The target, a PadR family transcriptional regulator from Gemmatimonadota, posed a problem of mixed chemistry. Its site placed glutamates and arginines among small hydrophobic patches and exposed backbone, spread over helices, strands and loops. An antibody Fv had to cover the nonpolar parts without stranding a charge or crowding the backbone. All structures and outcomes here were computed, with each design judged at its predicted interface, and none was measured.

Target sequence: MKKRLAGFEELVLLATGSLGEEAYGVTVQQRLEAETGSAVALGAVYAVLDRLERKGYVRSAWGEATPRRGGRRKRMFRVTAPGVTALRAMGRIRSRLALLHRDQT

Starting Fv: VH: EVQLVESGGGLVQPGGSLRLSCATSGYTFSSAYLHWMRQAPGKGLEWVAGIATLSGTISYADSVKGRFTISVDKSKNTLYLQMNSLRAEDTAVYYCARTNYYVIGGFLKISYVWGQGTLVTVSS VL: DIQMTQSPSSLSASVGDRVTITCRASQDIDSYLNWYQQKPGKAPKLLIYYASSLESGVPSRFSGSGSGTDYTLTISSLQPEDFATYYCQQFGERPYTFGAGTKVEIK

Predicted starting complex, target first:
Amino acid sequence: MKKRLAGFEELVLLATGSLGEEAYGVTVQQRLEAETGSAVALGAVYAVLDRLERKGYVRSAWGEATPRRGGRRKRMFRVTAPGVTALRAMGRIRSRLALLHRDQT
Amino acid sequence: EVQLVESGGGLVQPGGSLRLSCATSGYTFSSAYLHWMRQAPGKGLEWVAGIATLSGTISYADSVKGRFTISVDKSKNTLYLQMNSLRAEDTAVYYCARTNYYVIGGFLKISYVWGQGTLVTVSS
Amino acid sequence: DIQMTQSPSSLSASVGDRVTITCRASQDIDSYLNWYQQKPGKAPKLLIYYASSLESGVPSRFSGSGSGTDYTLTISSLQPEDFATYYCQQFGERPYTFGAGTKVEIK
Repeated sequence: MKKRLAGFEELVLLATGSLGEEAYGVTVQQRLEAETGSAVALGAVYAVLDRLERKGYVRSAWGEATPRRGGRRKRMFRVTAPGVTALRAMGRIRSRLALLHRDQT
Repeated sequence: EVQLVESGGGLVQPGGSLRLSCATSGYTFSSAYLHWMRQAPGKGLEWVAGIATLSGTISYADSVKGRFTISVDKSKNTLYLQMNSLRAEDTAVYYCARTNYYVIGGFLKISYVWGQGTLVTVSS
Repeated sequence: DIQMTQSPSSLSASVGDRVTITCRASQDIDSYLNWYQQKPGKAPKLLIYYASSLESGVPSRFSGSGSGTDYTLTISSLQPEDFATYYCQQFGERPYTFGAGTKVEIK
């Protein structure tokens, strides 16, 4: 049985996907904070991204250095095809449950 | 409803300049990737330039680097393409397009909206 | 830059035929691929995104498959309104390049 995405893992994976090739820890954090209205710790974002990478749901590479942070390179993330499949599986579960609520009326 | 409307196309001599505009409505530019594509008469699609509104990252096709400049005026909700040193091979219908990544009902989705196009003809 | 090799460049088919169009990327694009339909004088219309996800309002006779470098668009039973030019586009990395297109013509 494949392990399902935890709630916060799913949010991080969705935020990463919604950023395309612009995804790194800070942009993922900012997207999550904008969409949830709550503060999100950067360390928690990286811990989840590392876990998602170990599961094969994201892939990372080091990007170009930027002048803003003293020229340090950013670790960039993209959602993998397995990651998209995992998100799709969770979305189907939500859709099925939503239909049950409508059908009960 | 999101609409993209291009303007600024026309006839221009080789070596001349034009500025294309793409006005958007019913939409904010946050987290969008904005593009210019073109299609020469009877030919395929070519990606010309893009700007990511979140990071400000700009990219160009090699065929236009150094001659074309993409920009956005967020206050006017308008995308621009400044085209300089125009050549006959730049003759095409130019489309603006918007790509958004978003989530609905837990599904990751992509929205692509294309304008109707504006014709640029570079001829003596 | 990622090169997209699309084949065939054109094909002739009859209503009801199964049509298959392929795209090969010069490097792994991890299913970051779209399929578009374009009719003369019109802007391209998205059919498939993320290699296999059907866009809203697109008939189920359209399907996408593939992974890595090799991708396929299939029309299971060609209809009169499907005669058009089809393009793939990768969006794994900038510049977001297109295939050269496949013109599907009536036989």

Binder residues are labelled HC (heavy chain) or LC (light chain) and numbered sequentially along each chain. Each step was compared with the parent sequence, the best design up to that point.

Step 1 introduced HC Phe107→Asp / LC Tyr50→Leu, and the ranking stayed level, so the parent was kept. In CDR-H3, Phe107 had rested against target Arg88, Gly91 and Arg92, whereas aspartate only brushed that helix. Leu50 in CDR-L2 exchanged a faint contact with target Gly17 for packing against Val84. The loss and gain may have cancelled.

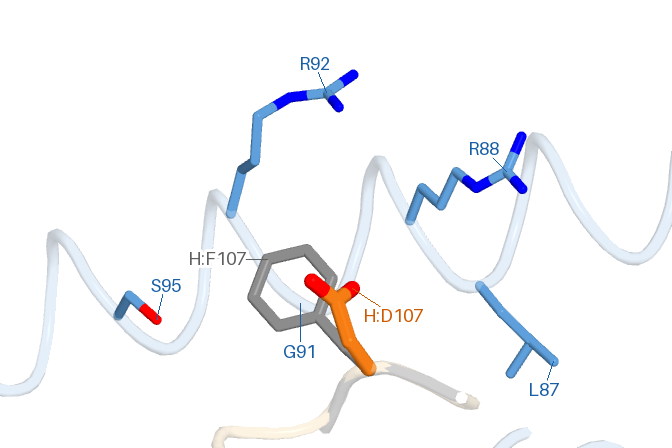
HC Phe107→Asp is shown near target Arg88, Gly91 and Arg92, with the old side chain gray, the new one orange and target residues blue. Only one of the repeated predictions is pictured each time, with dashes for its possible hydrogen bonds; the text follows the consensus of the predictions, so the two can differ.

Step 2, HC Ser55→Lys / LC Glu93→Asp, ranked far worse and was dropped. No reliable binding arrangement was predicted. Ser55 in CDR-H2 had hydrogen-bonded to target Glu22, while Glu93 had no steady partner. Lysine complements glutamate in charge, but may have been too long for this close contact.

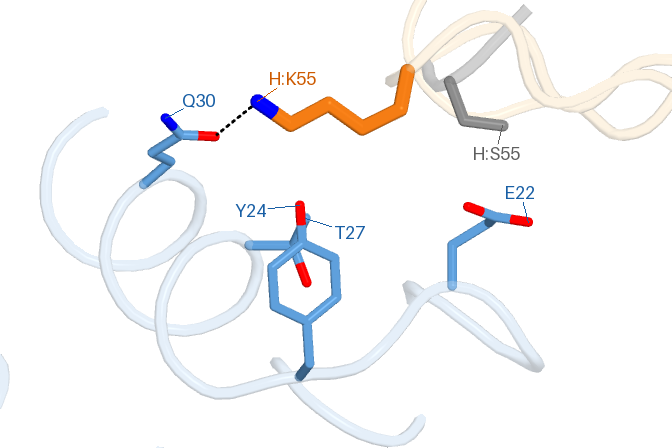
HC Ser55→Lys is shown with target Glu22, Tyr24 and Thr27.

With LC Tyr50→Lys / Glu93→Asn in step 3, the modelled interface deteriorated sharply and its placement became uncertain. Tyr50 had only grazed target Gly17 and Glu93 held nothing steadily, so lost contacts did not explain the result. Neither mutation was kept.

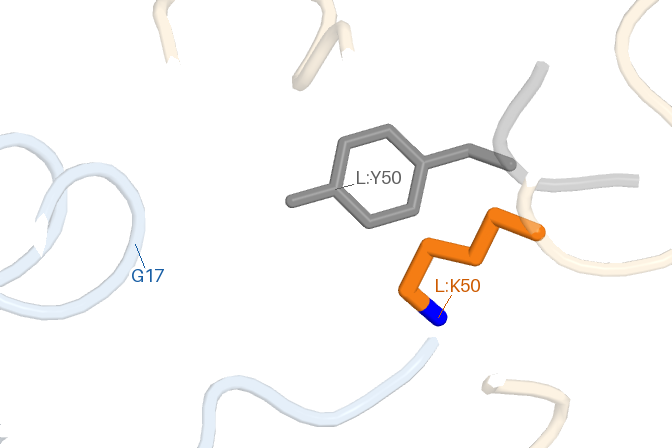
LC Tyr50→Lys is shown beside target Gly17.

Step 4 tried LC Ser53→Arg / Arg94→Thr, which ranked far worse, gave no dependable complex and was discarded. Ser53 had hydrogen-bonded to target Arg88, where another arginine would probably be repelled. Arg94 in CDR-L3 had formed salt bridges with target Glu21 and Glu22, which a short, neutral threonine could not replace.

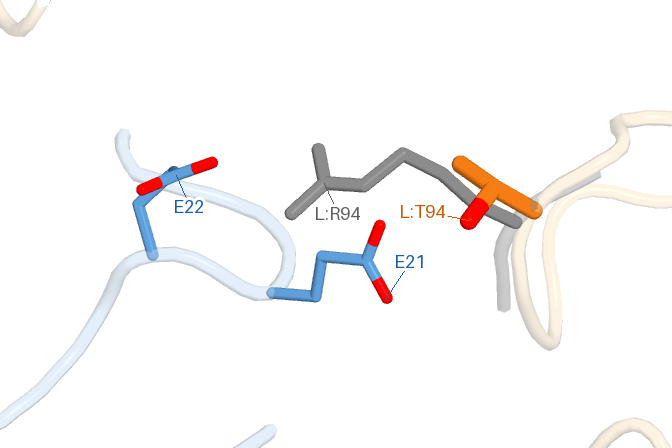
LC Arg94→Thr is overlaid on the parent pose near target Glu21 and Glu22.

LC Tyr32→Trp / Tyr50→Lys, in step 5, ranked far below the parent and was rejected, its position on the target unresolved. Tyr32 in CDR-L1 had lain against target Arg78 and Val79 and hydrogen-bonded to the Val79 backbone. Tryptophan lacks that hydroxyl, although Lys50, shared with step 3, was also a suspect.

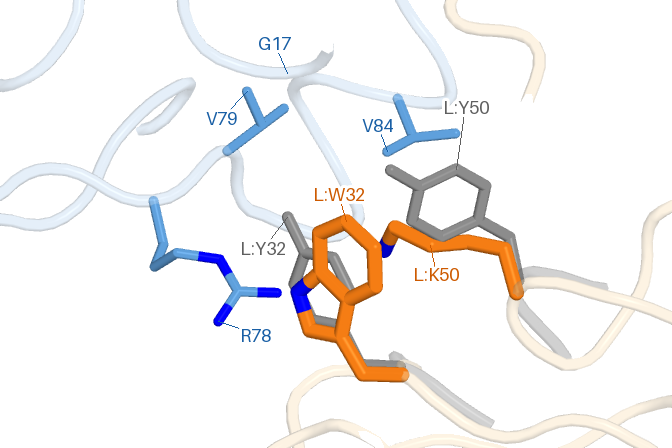
LC Tyr32→Trp / Tyr50→Lys is overlaid on the parent pose near target Gly17, Arg78, Val79 and Val84.

Step 6 made HC Tyr101→Met / Phe107→Ser, and the modelled interface deteriorated greatly, leaving no trustworthy arrangement and nothing to carry forward. Tyr101 in CDR-H3 had covered target Ser18 and Gly20, small residues that let a flat ring approach closely. Since Phe107 had been replaced without net cost in step 1, losing Tyr101 seemed the likelier cause.

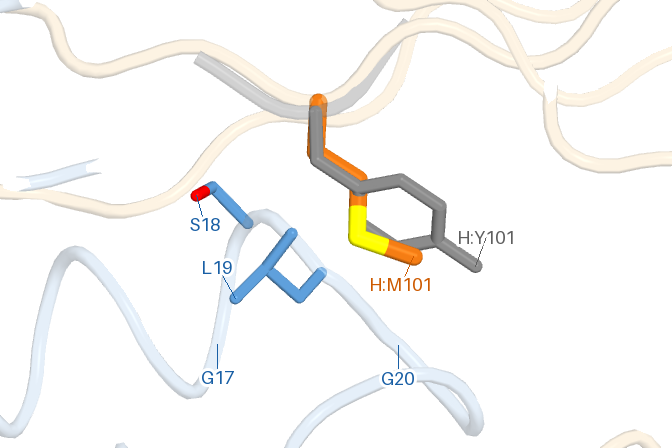
HC Tyr101→Met is shown with target Gly17, Ser18, Leu19 and Gly20.

In step 7, LC Ser31→Ala / Ser52→Asp ranked better and became the parent sequence. Position 31 stayed in marginal contact with target Ala81. Ser52 in CDR-L2 had hardly reached target Arg88, but aspartate formed a salt bridge with it. That charge pair was the plausible source of the gain, though it was not tested alone.

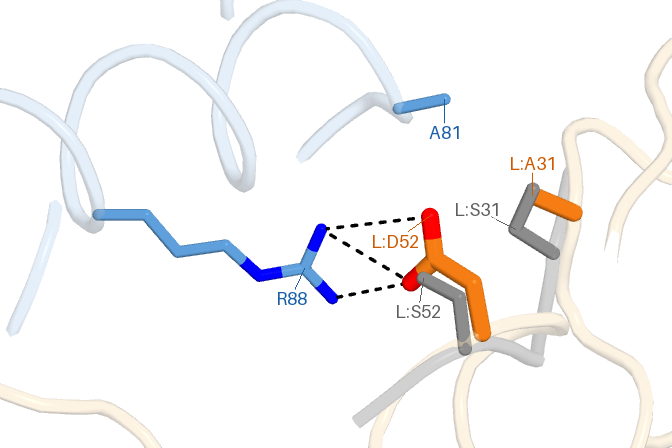
LC Ser52→Asp / Ser31→Ala is shown with target Arg88 and Ala81.

Step 8 combined HC Thr99→Val / Phe107→Ile with LC Asp52→Ser and ranked worse, so the parent stood. Serine gave up the salt bridge to target Arg88, and Ile107 only skimmed the Gly91 that phenylalanine had covered. Position 99 had no steady contact either way, and added packing of LC Tyr32 against target Val79 did not compensate. This supported a role for Asp52 without isolating it.

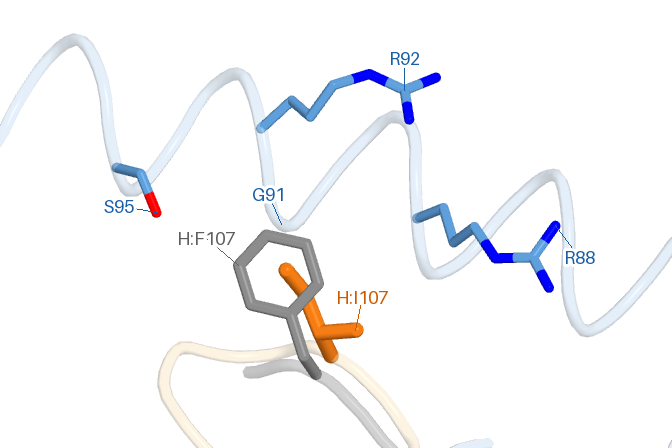
HC Phe107→Ile is shown near target Arg88, Gly91 and Arg92.

The modelled interface deteriorated severely with HC Phe29→Tyr / Ala52→Asp in step 9, and the variant, which could not be placed reliably, was dropped. Phe29 in CDR-H1 had no steady target contact. Ala52 in CDR-H2 had sat against target Glu22, so aspartate probably forced like charges together.

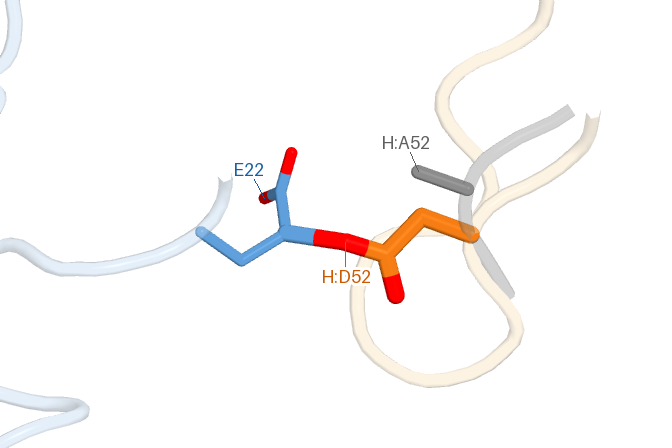
HC Ala52→Asp is shown beside target Glu22.

Step 10 joined HC Leu54→Thr / Tyr101→Val to LC Tyr32→Arg. It ranked far worse, lacked a credible binding mode and was set aside. Leu54 had contacted target Glu22 and Thr27, with a backbone hydrogen bond to Glu22. Valine removed the ring over target Ser18 and Gly20, and Arg32 would have faced target Arg78. Any of these could have been responsible.

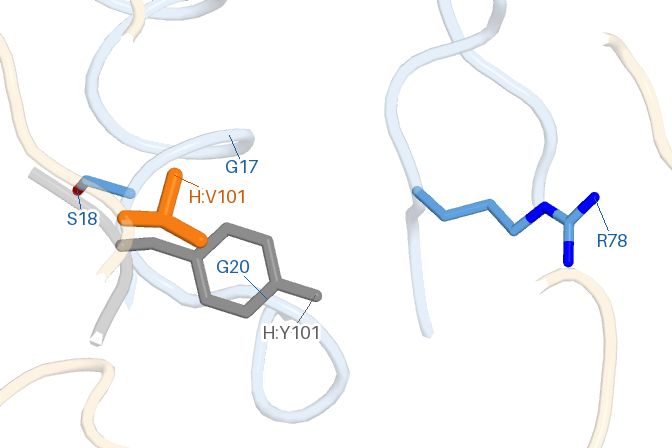
HC Tyr101→Val is shown with target Ser18, Gly20 and Arg78.

HC Leu108→Ile with LC Asp30→Gln / Tyr96→Trp left the ranking about the same in step 11, and was not adopted. Ile108 kept target Gly17 and added Leu87, while HC Phe107 lost Gly91. Gln30 in CDR-L1 surrendered the salt bridge to target Arg59 but retained Thr80 and a hydrogen bond to the Ala81 backbone. Trp96, like tyrosine, lay against target Glu21 and hydrogen-bonded to it, and LC Arg94 gained packing there.

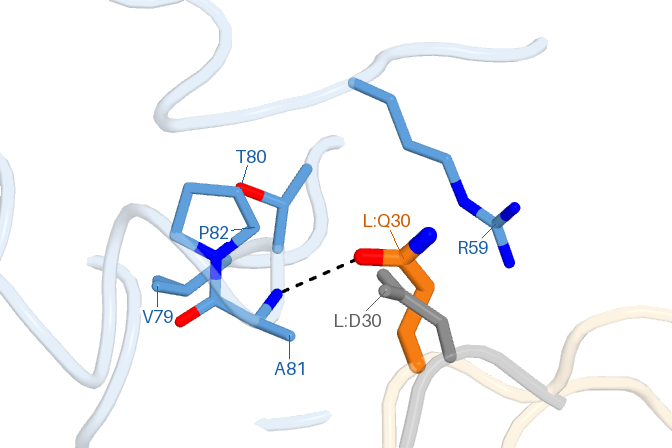
LC Asp30→Gln is shown with target Arg59, Thr80 and Ala81.

Step 12, LC Asp30→Leu / Ser53→Gln, ranked worse and was not retained. Gln53 preserved the hydrogen bond to target Arg88 and added contact with Val84. Leu30 still met target Arg59, but lost the salt bridge, Thr80 and the bond to the Ala81 backbone. Set beside step 11, this suggested that hydrogen bonding mattered more than charge at position 30.

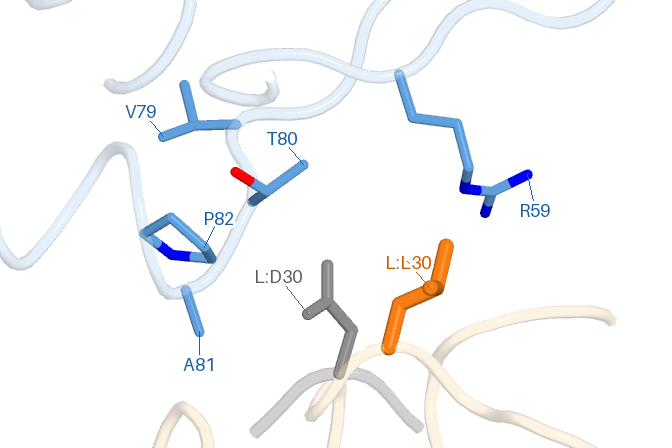
LC Asp30→Leu is shown with target Arg59, Thr80 and Ala81.

In step 13, HC Ala52→Tyr / Leu54→Tyr / Tyr101→His ranked far worse and was abandoned, with no convincing complex predicted. The new tyrosines may have crowded target Glu22, which Ala52 and Leu54 had fitted closely. Histidine offered a smaller, more polar ring to target Ser18 and Gly20.

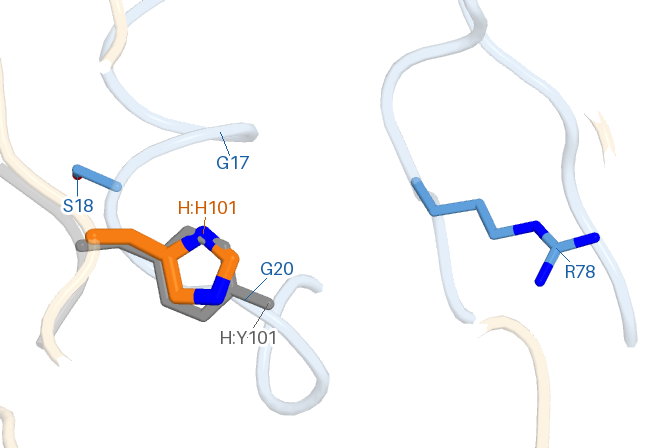
HC Tyr101→His is shown with target Ser18, Gly20 and Arg78.

Step 14 brought HC Gly106→Asn together with LC Asp30→Gln / Phe91→Leu. The modelled interface improved, and this became the parent sequence. Gly106 in CDR-H3 had been barely within reach of the target, whereas asparagine settled against target Gly91 and Arg94. Gln30 again kept Thr80 and the Ala81 backbone bond while releasing Arg59. The backbone of Leu91 hydrogen-bonded to target Arg78, which phenylalanine had only grazed in the parent, and HC Tyr101 also gained a bond to Arg78. No single mutation could be credited.

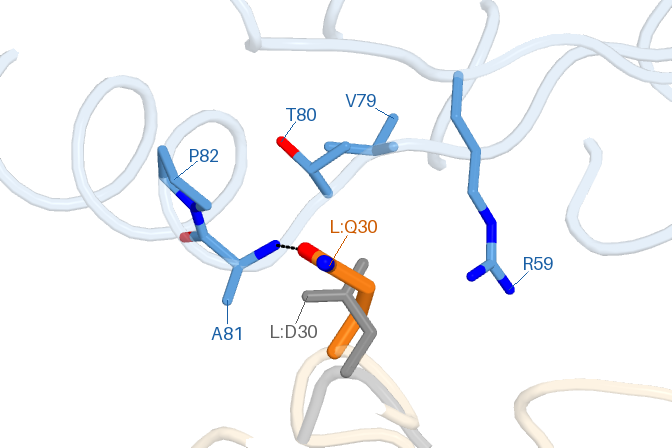
LC Asp30→Gln is shown near target Arg59, Val79, Thr80 and Ala81.

HC Ser59→Arg with LC Tyr50→Asn / Ser53→Gly ranked far worse in step 15, and the poorly defined complex was discarded. Ser59 in CDR-H2 had only brushed target Glu64. Tyr50 had by then come to rest against target Val84, a nonpolar surface ill suited to asparagine, and glycine could not supply the Ser53 side-chain bond to Arg88.

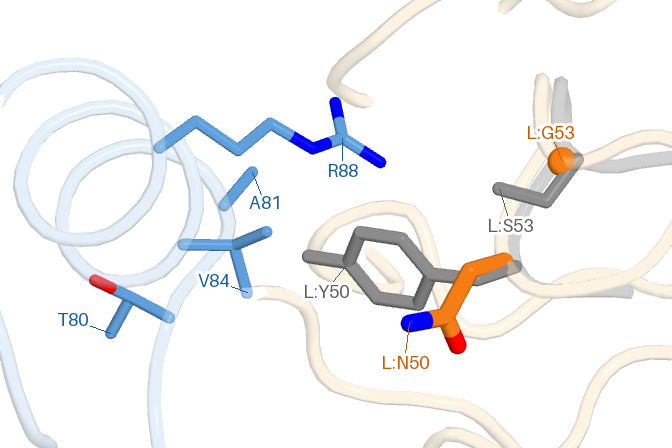
LC Tyr50→Asn / Ser53→Gly is shown with target Val84 and Arg88.

Step 16 tested HC Ser55→Asn / LC Tyr96→Arg. The modelled interface deteriorated steeply, its geometry became doubtful, and the parent remained. Ser55 had bonded to target Glu22 through both backbone and side chain, and Tyr96 had given Glu21 a ring surface and a hydrogen bond. As in step 2, a variant offering positive charge to this acidic loop fared badly, perhaps because shape mattered too.

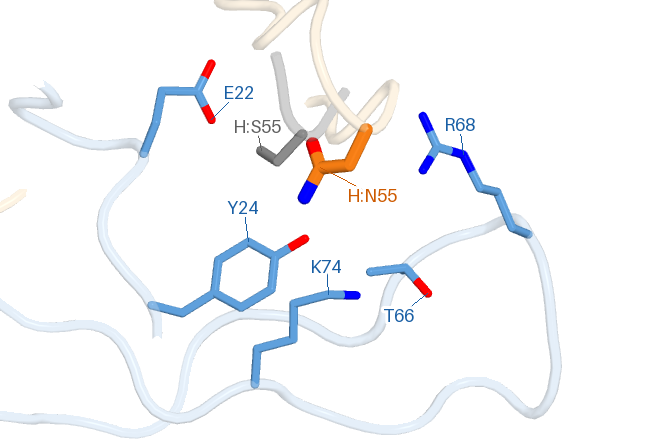
HC Ser55→Asn is overlaid on the parent pose near target Glu22, Tyr24 and Lys74.

With HC Tyr33→Ser / Tyr102→Ser in step 17, the design ranked far better and was adopted. Tyr33 in CDR-H1 had pressed against target Glu21, whereas serine hydrogen-bonded to it. Position 102 only grazed target Ser18 before and after. HC Ala52 gained contact with Glu21 and HC Asn106 with Leu87, while HC Phe107 lost Gly91 and HC Leu108 lost Gly17. Removing bulk may have let the acidic loop seat more closely, but the mutations were not separated.

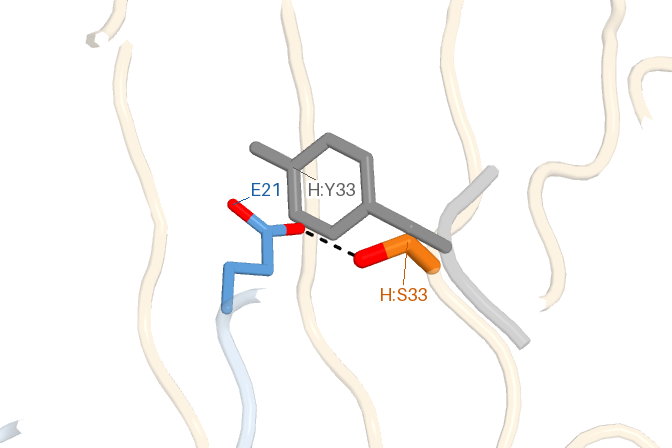
HC Tyr33→Ser is shown beside target Glu21.

This design was the best overall, ranking far better than the start, with a confidently predicted interface. It carried HC Tyr33→Ser / Tyr102→Ser / Gly106→Asn and LC Asp30→Gln / Ser31→Ala / Ser52→Asp / Phe91→Leu.

Final Fv: VH: EVQLVESGGGLVQPGGSLRLSCATSGYTFSSASLHWMRQAPGKGLEWVAGIATLSGTISYADSVKGRFTISVDKSKNTLYLQMNSLRAEDTAVYYCARTNYSVIGNFLKISYVWGQGTLVTVSS VL: DIQMTQSPSSLSASVGDRVTITCRASQDIQAYLNWYQQKPGKAPKLLIYYADSLESGVPSRFSGSGSGTDYTLTISSLQPEDFATYYCQQLGERPYTFGAGTKVEIK

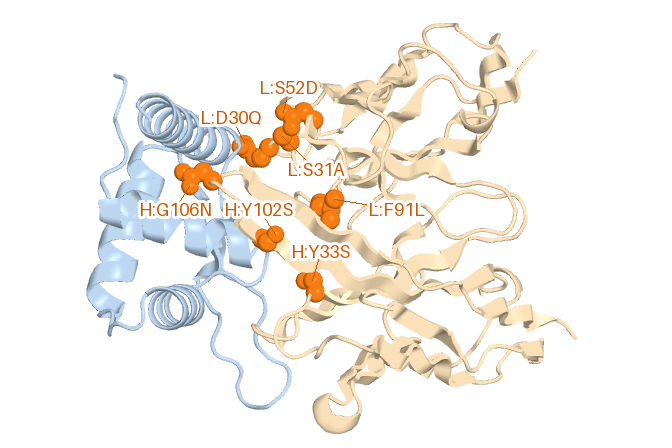
The final complex is shown with the target pale blue, the binder pale orange and side chains that differ from the start as orange spheres.

Overall, the predictions favored surrounding target Glu21 and Glu22 with close-fitting partners: small hydroxyls at HC 33 and 55, compact nonpolar groups at HC 52 and 54, arginine at LC 94 and an aromatic donor at LC 96. Along the strand side, they favored tyrosine at LC 32 for the target Val79 backbone, a hydrogen-bonding side chain at LC 30 for the Ala81 backbone, and the LC 91 and 92 backbone for Arg78. HC Tyr101 covered target Ser18 and Gly20, and every variant lacking it ranked far worse.

On the helical side, the models preferred an acid at LC 52 and a neutral polar group at LC 53 for target Arg88, and a hydrophobic group at LC 50 for Val84. HC Val103 covered target Leu14, while HC Asn106 hydrogen-bonded to target Glu10, Arg94 and the Leu87 backbone. The choices to avoid, all inferred from combined mutations, were like charges facing target Glu22, Arg78 or Arg88, extra bulk in CDR-H2, and replacements that sacrificed hydrogen bonds to the target backbone.